Design review of an antibody Fv against a Streptomyces DUF5133 protein

The starting design was an antibody Fv set against the helices of a DUF5133 domain-containing protein from Streptomyces. All structures and outcomes here were computed, not measured.

Target sequence, possibly one domain of the protein: MLTPDPRYLRSLLARYADLRIAQCHGERGLEQRLEDVTYTLCVATGTTRVEDALAKADALLAAPADTASGTGPAPGGAELVA

Starting design: VH: DVQLQESGPSLVKPSQTLSLTCSVTGDSITISYWSWIRKFPGNRLEYMGFVSKYVTSFYNPSLKSRISITRDTSKNQYYLDLNSVTTEDTATYYCANGLGEYWGQGTLVTVSA VL: DIVLTQSPATLSVTPGNSVSLSCRASQSVQDNLHWYQQKSHESPRLLIKYASTSLSGIPSRFSGSGSGTDFTLSINSVETEDFGMYFCQQDYIVPYTFGGGTKLEIK

Predicted complex (target, then binder):
């Protein structure tokens, strides 16, 4: 998929975060699921490392409009054409 | 371990802003995404949105930009602001971590004149 | 938005019997479907994540199955503490959505 749906990409990032916290809390057996999400993020962003995938995803989602993005940078907005 | 607790008013007048705080203990709010969910009378649940370090915030389009979710990492708290409320915003409001492994106890907010 | 349709709306069961609760998605959510229990005056409790993975501390009588659009929560030998509301929830794509719920009640 050359242009990922921003809603799907945002959901992948949230899933990555969930898996990382579960692993930090000692949940076992998450390695395959984390690898799968990492791979999917890399494919969707055209990168080979998760750190690069996270940065590219944030850039792809960057847009005006979302005044409540917390302390992070302004997002690309959910209405971006996928 | 991780505990979440909602606080804020239980009664809000129409057209006002509903403001709630979620206090998180046992974990840093910077390591996951943090959500607000509400339950209407009649057992209907609505995912309102989330805030995270890793992803930009998401707000349910059904809330039409009336919603703001923000955080204060120094207090380990995150917040819900819902503007221009009506009686249809009467619900029990929950804070939860992203996947819903940890929930606050819920706070009933009634919007009434 | 992905609509999750739960059936039946109410399920009456005698303790000791087994039941299955259905959740059908309006489009594929792969295995990004989660099950919650909510008893009266309590917060939701996550039972099953990713269609079939039980949370630590959840009784083994609870199990989940399915992928894509059709999902089932099974409760073998229902106990009196199991009565309450059950919700499915998808986090495949925002906005995340919940099903309308199934009320499990004593027959």
């Amino acid at each position: 998929m050359l242009t990922p749906d921003p809603r799907y990409l945002r959901s992948l990032l949230a899933r990555y975060a969930d898996l990382r916290i579960a692993q930090c809390h000692g949940e076992r057996g998450l390695e395959q699921r984390l690898e799968d999400v990492t791979y999917t993020l890399c494919v969707a962003t055209g990168t080979t490392r998760v750190e690069d995938a996270l940065a590219k995803a944030d850039a792809l989602l960057a847009a005006p409009a979302d005044t409540a993005s917390g302390t992070g940078p302004a997002p690309g907005g959910a209405e971006l054409v996928a | 371990d991780v505990q979440l607790q909602e606080s804020g008013p239980s009664l809000v007048k129409p057209s006002q802003t509903l403001s709630l705080t979620c206090s998180v203990t046992g974990d840093s709010i910077t390591i996951s995404y943090w959500s607000w969910i509400r339950k209407f009378p009649g057992n209907r649940l609505e995912y309102m949105g989330f805030v995270s370090k890793y992803v930009t915030s998401f707000y349910n389009p059904s809330l039409k930009s009336r919603i703001s979710i923000t955080r204060d990492t120094s207090k380990n708290q995150y917040y819900l602001d819902l503007n221009s409320v009506t009686t249809e915003d009467t619900a029990t409001y929950y804070c939860a971590n992203g996947l819903g492994e940890y929930w606050g106890q819920g706070t009933l907010v009634t919007v009434s004149a | 938005d992905i609509v999750l349709t739960q059936s039946p709306a109410t399920l009456s069961v005698t303790p000791g019997n087994s039941v299955s609760l259905s959740c059908r998605a309006s489009q594929s959510v792969q295995d990004n479907l989660h099950w919650y229990q909510q008893k009266s005056h309590e917060s939701p409790r996550l039972l099953i994540k990713y269609a079939s993975t039980s949370l630590s501390g959840i009784p083994s009588r609870f199990s989940g199955s399915g992928s894509g659009t059709d999902f089932t929560l099974s409760i073998n030998s229902v106990e009196t503490e199991d009565f309450g509301m059950y919700f499915c929830q998808q986090d495949y794509i925002v906005p995340y959505t919940f099903g309308g719920g199934t009320k499990l009640e004593i027959k």

Numbering is sequential along each chain, not by an antibody scheme, and residues without a VH or VL label are the target's. The VH loops lay along Arg10, Leu13, Ala14, Ala17, Asp18 and Ile21, reaching His25. VL CDR3 covered Arg7, Tyr8, Ser11 and Arg15, while VL Asp31 and VL Lys49 formed salt bridges with Arg33 and Glu27. Each candidate was built on the baseline, the best design up to that point, and compared with it.

Candidate 1 put phenylalanine in place of VH Ile31, which rested against Ile21, and valine in place of VL Tyr50, which lay on Leu19 and Arg33. When these edits were modeled, the complex was greatly destabilized. No reliable pose emerged. Valine may have been too short to replace the tyrosine ring, or phenylalanine too bulky beside Ile21.

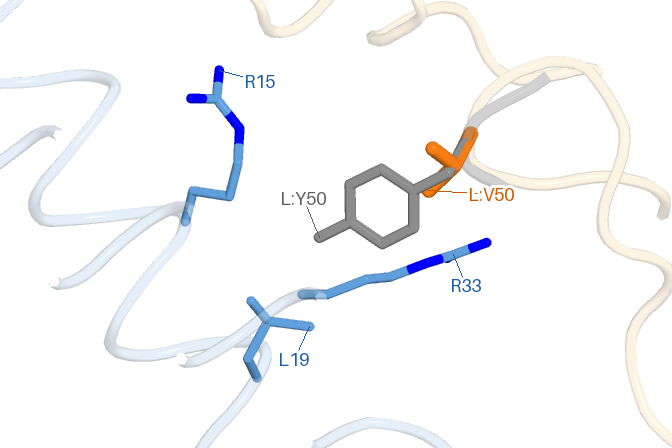
Valine in place of VL Tyr50 near Arg15, Leu19 and Arg33, with the old side chain gray, the new one orange and target residues blue. Each close-up shows one of several predicted models, with close polar atoms joined by dashes; the text goes by what most predictions agree on, which may be fewer bonds.

Candidate 2 put proline in place of VL Val94, which touched Arg7 and made a backbone hydrogen bond with Ser11, and arginine in place of VL Tyr96, which grazed Ser11 and Ala14. According to the structural model, the pair sharply decreased binding. The Fv could not be placed with confidence. Proline lacks a backbone NH, and arginine added positive charge near an arginine-rich helix, so either could have been responsible.

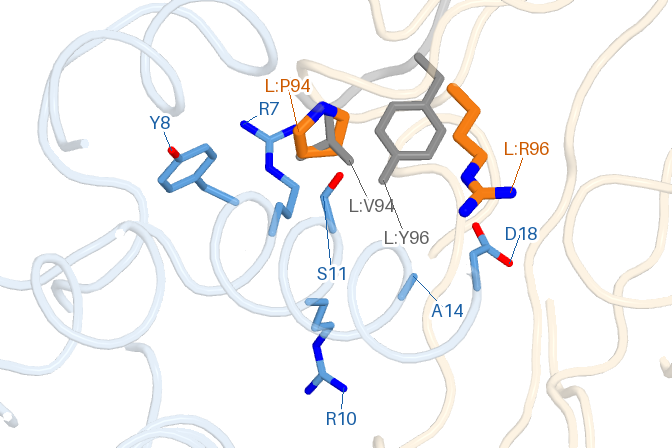
Proline in place of VL Val94 and arginine in place of VL Tyr96, with Arg7, Ser11 and Ala14.

Candidate 3 put isoleucine in place of VH Val55, which touched Leu13, and serine in place of VH Glu101, which sat near the like-charged Glu27. It also had tryptophan in place of VL Asn32, a hydrogen-bond partner of Arg15, and proline again in place of VL Val94. The binder was predicted to fall far short of the baseline. With no dependable pose, the cause stayed open, though the recurring proline was a suspect.

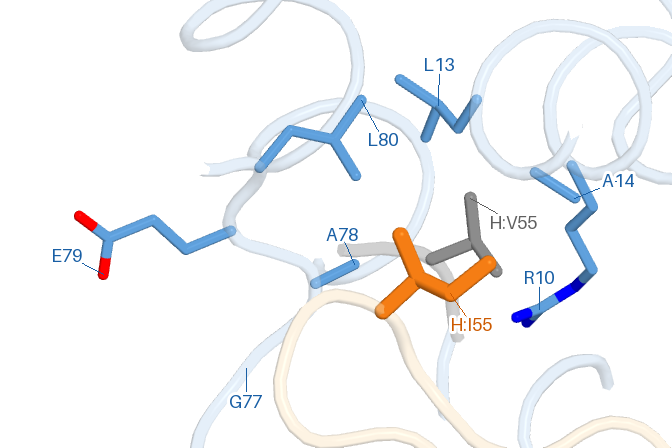
Isoleucine in place of VH Val55, with Arg10, Leu13 and Ala14.

Candidate 4 put leucine in place of VH Ser52, which had no steady contact, and serine in place of VH Thr56, which made a backbone hydrogen bond with Arg10. In the model, the complex was greatly stabilized, and this became the baseline. The pose shifted: VH Leu52 settled against Leu13 and Ala14, VH Phe50 reached Ala14, and VH Ser56 only brushed Arg10 and Leu61. Covering that nonpolar stretch of helix probably helped, although neither edit was tested alone.

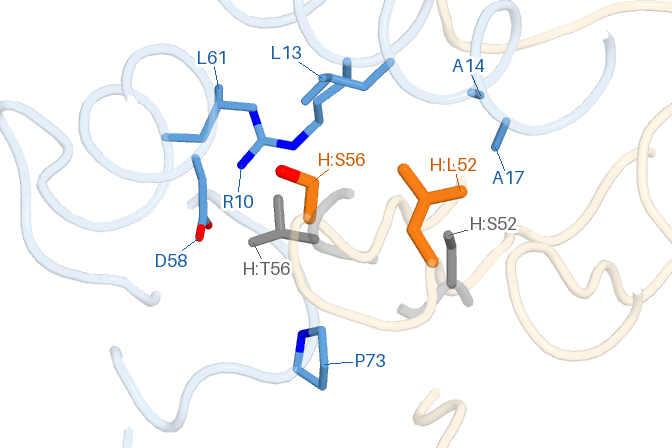
Leucine in place of VH Ser52 and serine in place of VH Thr56, with Arg10, Leu13, Ala14 and Leu61.

Candidate 5 put aspartate in place of VH Ser56, then in light contact with Arg10 and Leu61. The model left binding essentially unaffected, and the baseline stood. In a shifted pose, VH Asp56 regained the backbone hydrogen bond with Arg10, which suggested that this bond was worth little.

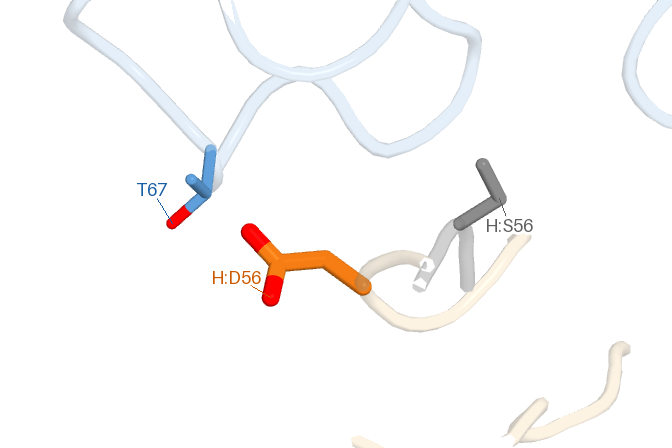
Aspartate in place of VH Ser56 near Thr67, with the old binder overlaid on the new pose.

Candidate 6 put tyrosine in place of VH Phe50, which lay on Ala14, and asparagine in place of VH Tyr102, which lay on His25. It also had leucine in place of VH Thr30 and glutamine in place of VH Tyr59, neither in steady contact. The binder was predicted to underperform the baseline. VH Tyr50 kept Ala14 and hydrogen-bonded to the Arg10 backbone, but the His25 contact from VH position 102 vanished, and the shifted pose brought VH Glu101 near Asp18 instead of Glu27. Those changes may have outweighed the new bond.

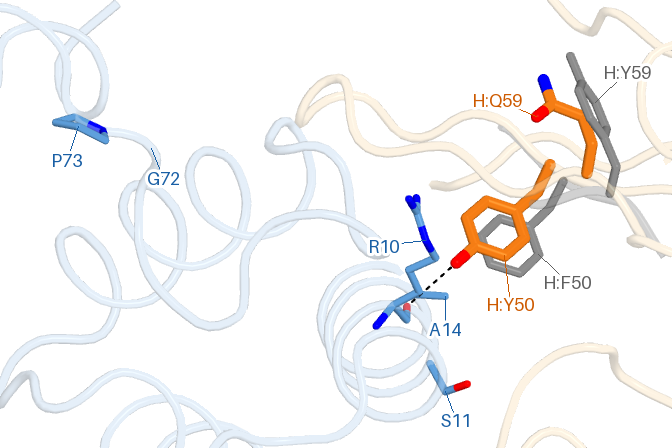
Tyrosine in place of VH Phe50 and glutamine in place of VH Tyr59, with Arg10, Ser11 and Ala14.

Candidate 7 put glycine in place of VH Ser32, which by then only grazed Ile21. When this edit was modeled, the complex was stabilized, and it was carried forward. The pose shifted, VH Gly32 lightly touched Ala17, and VL Tyr96 lost its packing against Ser11. These contacts did not explain the gain; glycine may have given the loop room or flexibility to settle.

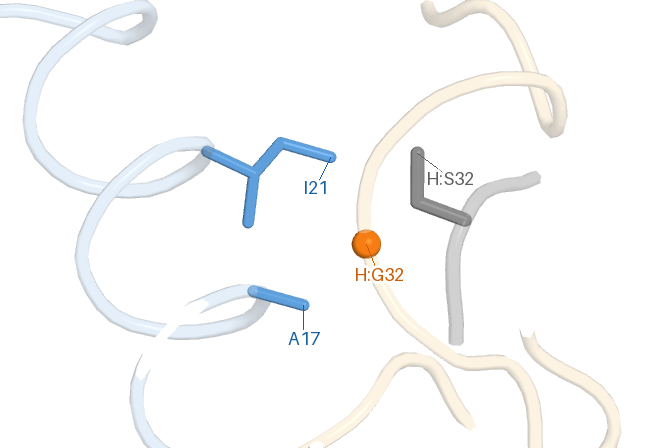
Glycine in place of VH Ser32, with Ala17 and Ile21.

Candidate 8 put leucine in place of both VH Gly98, which brushed Asp18, and VL Ile93, which rested on Arg7 and Tyr8. According to the model, binding dropped steeply. No trustworthy pose was found. A side chain at the former glycine may have crowded Asp18, or leucine's different branching may have fitted Arg7 and Tyr8 poorly.

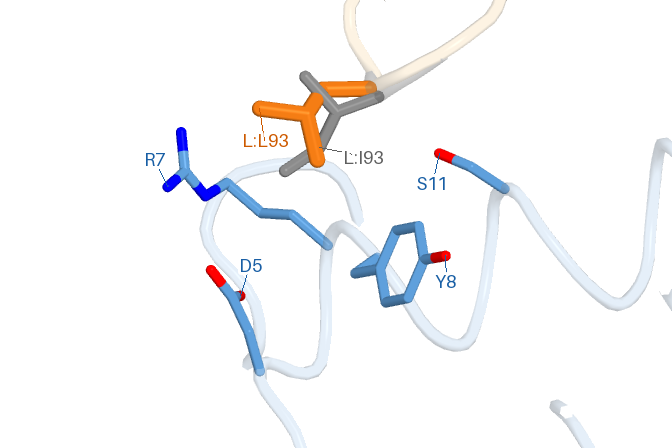
Leucine in place of VL Ile93 near Arg7 and Tyr8, overlaid on the earlier design's pose.

Candidate 9 put leucine in place of VH Phe50, over Ala14, and glycine in place of VL Tyr92, which lay against Tyr8 and made a backbone hydrogen bond with Arg15. The binder was predicted to do far worse than the baseline. Its placement was uncertain, plausibly because both edits removed aromatic rings from the interface.

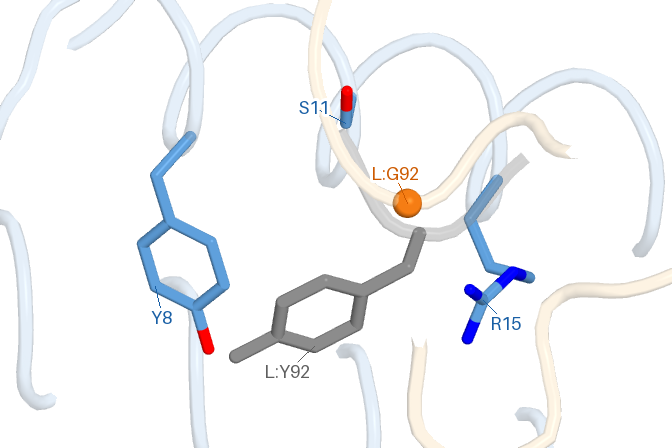
Glycine in place of VL Tyr92, with Tyr8, Ser11 and Arg15.

Candidate 10 put tryptophan in place of VH Phe58, which leaned on Arg10. The modeled complex was about as stable as before, so the edit was not kept. VH Trp58 leaned on Arg10 too, and VL Tyr96 returned to Ser11. The larger ring apparently offered nothing more.

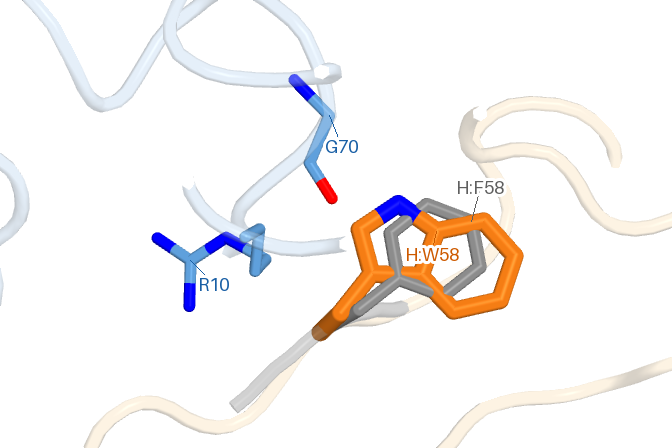
Tryptophan in place of VH Phe58 near Arg10, with the old binder overlaid on the new pose.

Candidate 11 put histidine in place of VH Leu52, which touched Leu13. In VL it had tryptophan in place of Tyr92, valine in place of Ile93 and asparagine in place of Tyr96, residues that together covered Arg7, Tyr8, Ser11, Ala14 and Arg15. According to the model, these edits greatly decreased binding. No credible pose remained, perhaps because a polar ring faced Leu13 while VL CDR3 was also reshaped.

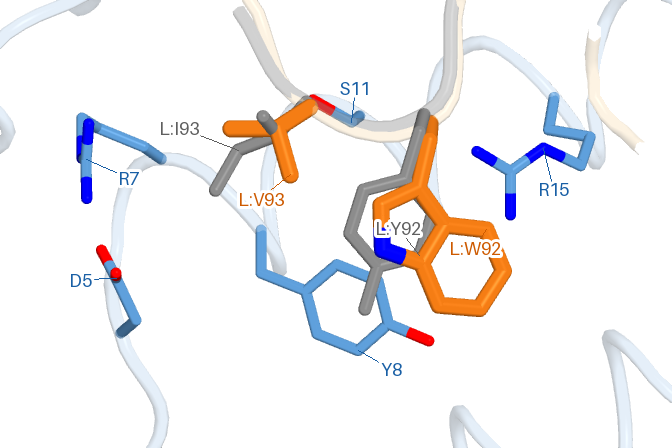
Tryptophan in place of VL Tyr92 and valine in place of VL Ile93 near Arg7, Tyr8 and Arg15, overlaid on the earlier design's pose.

Candidate 12 put leucine in place of VH Tyr33, which covered Ala14 and Asp18, and tyrosine in place of VH Phe50, over Ala14. It also had arginine in place of VH Ser57 and phenylalanine in place of VL Asp91, which made backbone hydrogen bonds with Arg10 and Arg15, respectively. The binder was predicted to trail the baseline. Both bonds survived a shift in pose, VH Tyr50 again bonded to the Arg10 backbone, and packing around Arg15 grew, but VH Leu33 no longer reached Asp18. The contacts gave no clear explanation, though VH Arg57 may have been repelled by Arg10.

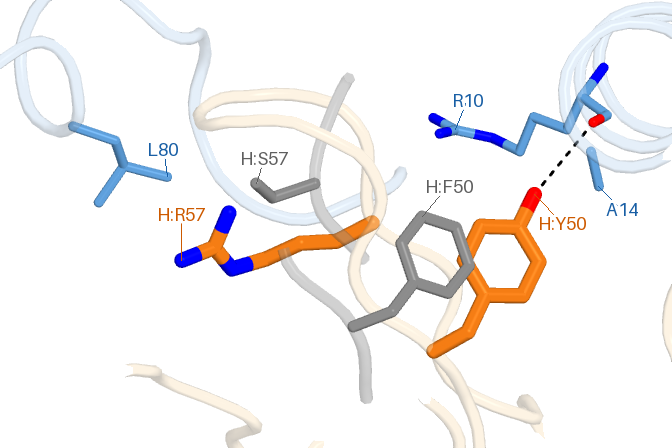
Arginine in place of VH Ser57 and tyrosine in place of VH Phe50, with Arg10, Ala14 and Leu80.

Candidate 13 put tyrosine in place of VH Asp27, hydrogen-bonded to His25, and glutamate in place of VH Tyr33, over Ala14 and Asp18. It added histidine in place of VH Lys53, which grazed Asp58, and glutamine in place of VL Val94, at Arg7 and Ser11. When these were modeled, the complex was severely destabilized. No firm pose resulted. Repulsion between the glutamate and Asp18 was one possible cause.

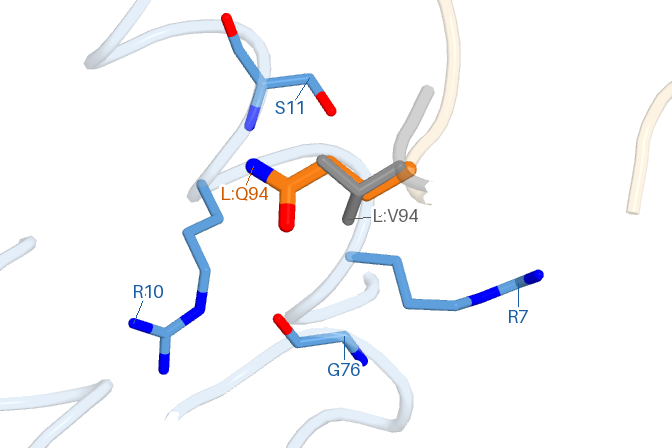
Glutamine in place of VL Val94 near Arg7 and Ser11, overlaid on the earlier design's pose.

Candidate 14 put isoleucine in place of VH Asp27, the partner of His25, and threonine in place of VL Ile93, on Arg7 and Tyr8. The model indicated decreased binding. In a shifted pose, VH Ile27 lay against Ile21 and His25 without the hydrogen bond, while VL Thr93 only skimmed Arg7, Tyr8 and Ser11. The smaller, more polar threonine probably covered that patch less well, though the lost bond may have contributed.

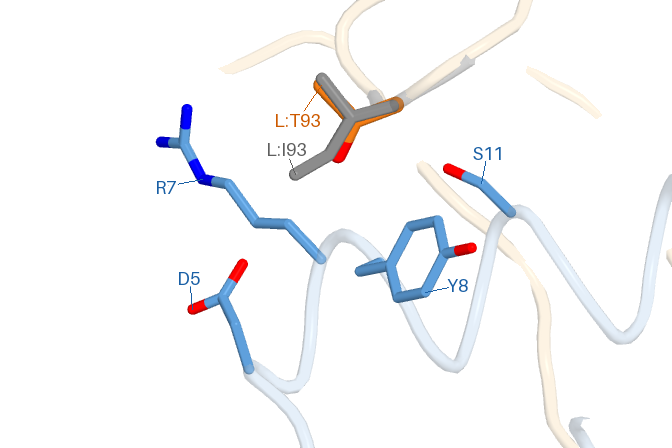
Threonine in place of VL Ile93, with Arg7, Tyr8 and Ser11.

Candidate 15 put isoleucine in place of VL Asn32, which was hydrogen-bonded to Arg15. The binder was predicted to perform like the baseline, which was retained. VL Ile32 lay against Arg15, so nonpolar contact seemingly made up for the hydrogen bond.

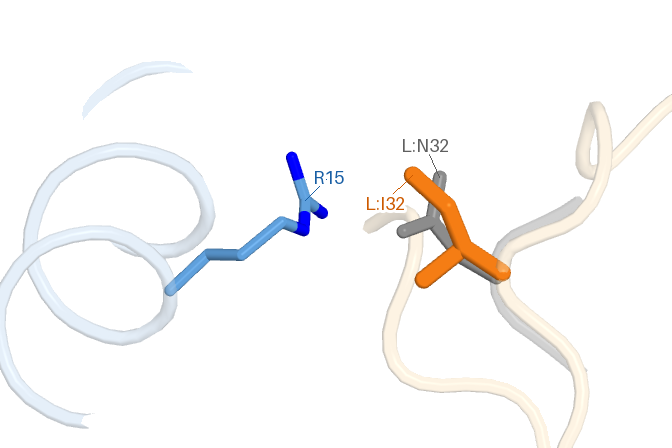
Isoleucine in place of VL Asn32, with Arg15.

Candidate 16 put leucine in place of VH Gly32, close to Ala17, and tryptophan in place of VH Tyr33, over Ala14 and Asp18. It also had glutamine in place of VL Asp91, backbone-bonded to Arg15, and lysine in place of VL Ile93, on Arg7 and Tyr8. The modeled complex was greatly destabilized. VH Trp33 kept its partners, and VL Lys93 formed a salt bridge with Asp5 but left Tyr8. As the pose shifted, backbone hydrogen bonds were lost from VL positions 91 and 92 to Arg15 and from VH Leu99 to Asp18. The added bulk may have pushed the loops out of register.

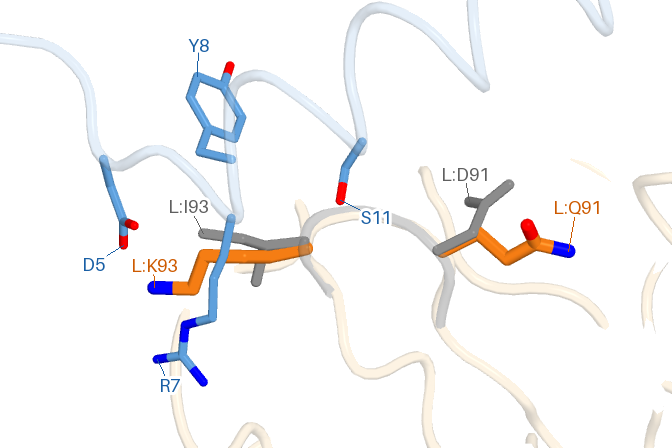
Lysine in place of VL Ile93 and glutamine in place of VL Asp91 near Asp5, Arg7 and Tyr8, with the old binder overlaid on the new pose.

Candidate 17 put asparagine in place of VH Ser57 and aspartate in place of VH Phe58, both of which contacted Arg10. It added valine in place of VL Thr53, which had no steady contact, and threonine in place of VL Asp91, backbone-bonded to Arg15. According to the model, binding increased, and all four edits were kept. The pose shifted: VL Val53 met Leu30, VL Thr91 retained the Arg15 bond, and VL Tyr50 hydrogen-bonded to Asp18. VH Asn57 only brushed Arg10 and Pro75, VH Asp58 made no steady contact, and VH Asp27 lost its bond to His25. The gain probably came from the VL side, through new packing and one less negative charge near Asp18, but no edit was isolated.

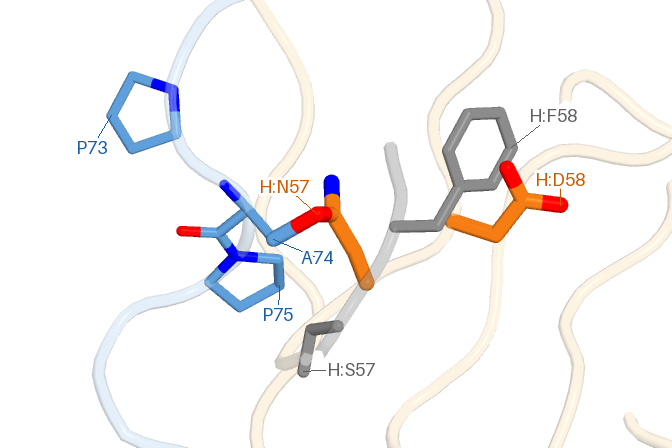
Asparagine in place of VH Ser57 and aspartate in place of VH Phe58 near Pro73, Ala74 and Pro75, with the old binder overlaid on the new pose.

Candidate 17 was the best design overall, predicted to bind far better than the start, with a confidently modeled interface. It carried Gly32, Leu52, Ser56, Asn57 and Asp58 in VH, and Val53 and Thr91 in VL.

Final design: VH: DVQLQESGPSLVKPSQTLSLTCSVTGDSITIGYWSWIRKFPGNRLEYMGFVLKYVSNDYNPSLKSRISITRDTSKNQYYLDLNSVTTEDTATYYCANGLGEYWGQGTLVTVSA VL: DIVLTQSPATLSVTPGNSVSLSCRASQSVQDNLHWYQQKSHESPRLLIKYASVSLSGIPSRFSGSGSGTDFTLSINSVETEDFGMYFCQQTYIVPYTFGGGTKLEIK

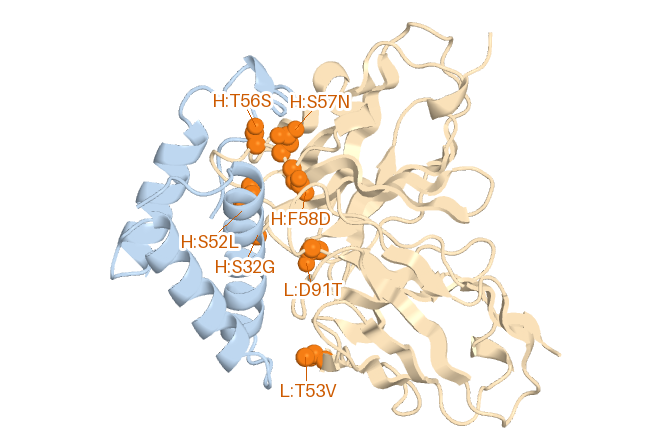
The final complex, with the target pale blue, the binder pale orange and side chains that differ from the start as orange spheres.

The predictions favored nonpolar cover for the helix face at Leu13, Ala14 and Ile21, supplied by VH Leu52, Phe50, Tyr33 and Ile31, with glycine at VH position 32 and VH Leu99 against Asp18. On the VL side, they favored Tyr92, Ile93 and Val94 over the target's Arg7, Tyr8 and Ser11, and intact backbone hydrogen bonds to Arg15 and Ser11. VL Tyr50 spanned Arg15, Asp18, Leu19, Leu30 and Arg33, supported by the small nonpolar VL Val53 and flanked by the salt bridges from VL Asp31 and VL Lys49. VH positions 56 and 58 tolerated different side chains, and VL position 32 accepted asparagine or isoleucine.

The predictions disfavored every candidate that altered VL positions 92 to 94, replaced VH Tyr33 or VH Phe50, or put leucine at VH Gly32 or VH Gly98. Those edits always came with others, so they are cautions rather than individually established faults. An added hydrogen bond or salt bridge was no assurance of better predicted binding, particularly when existing packing was given up.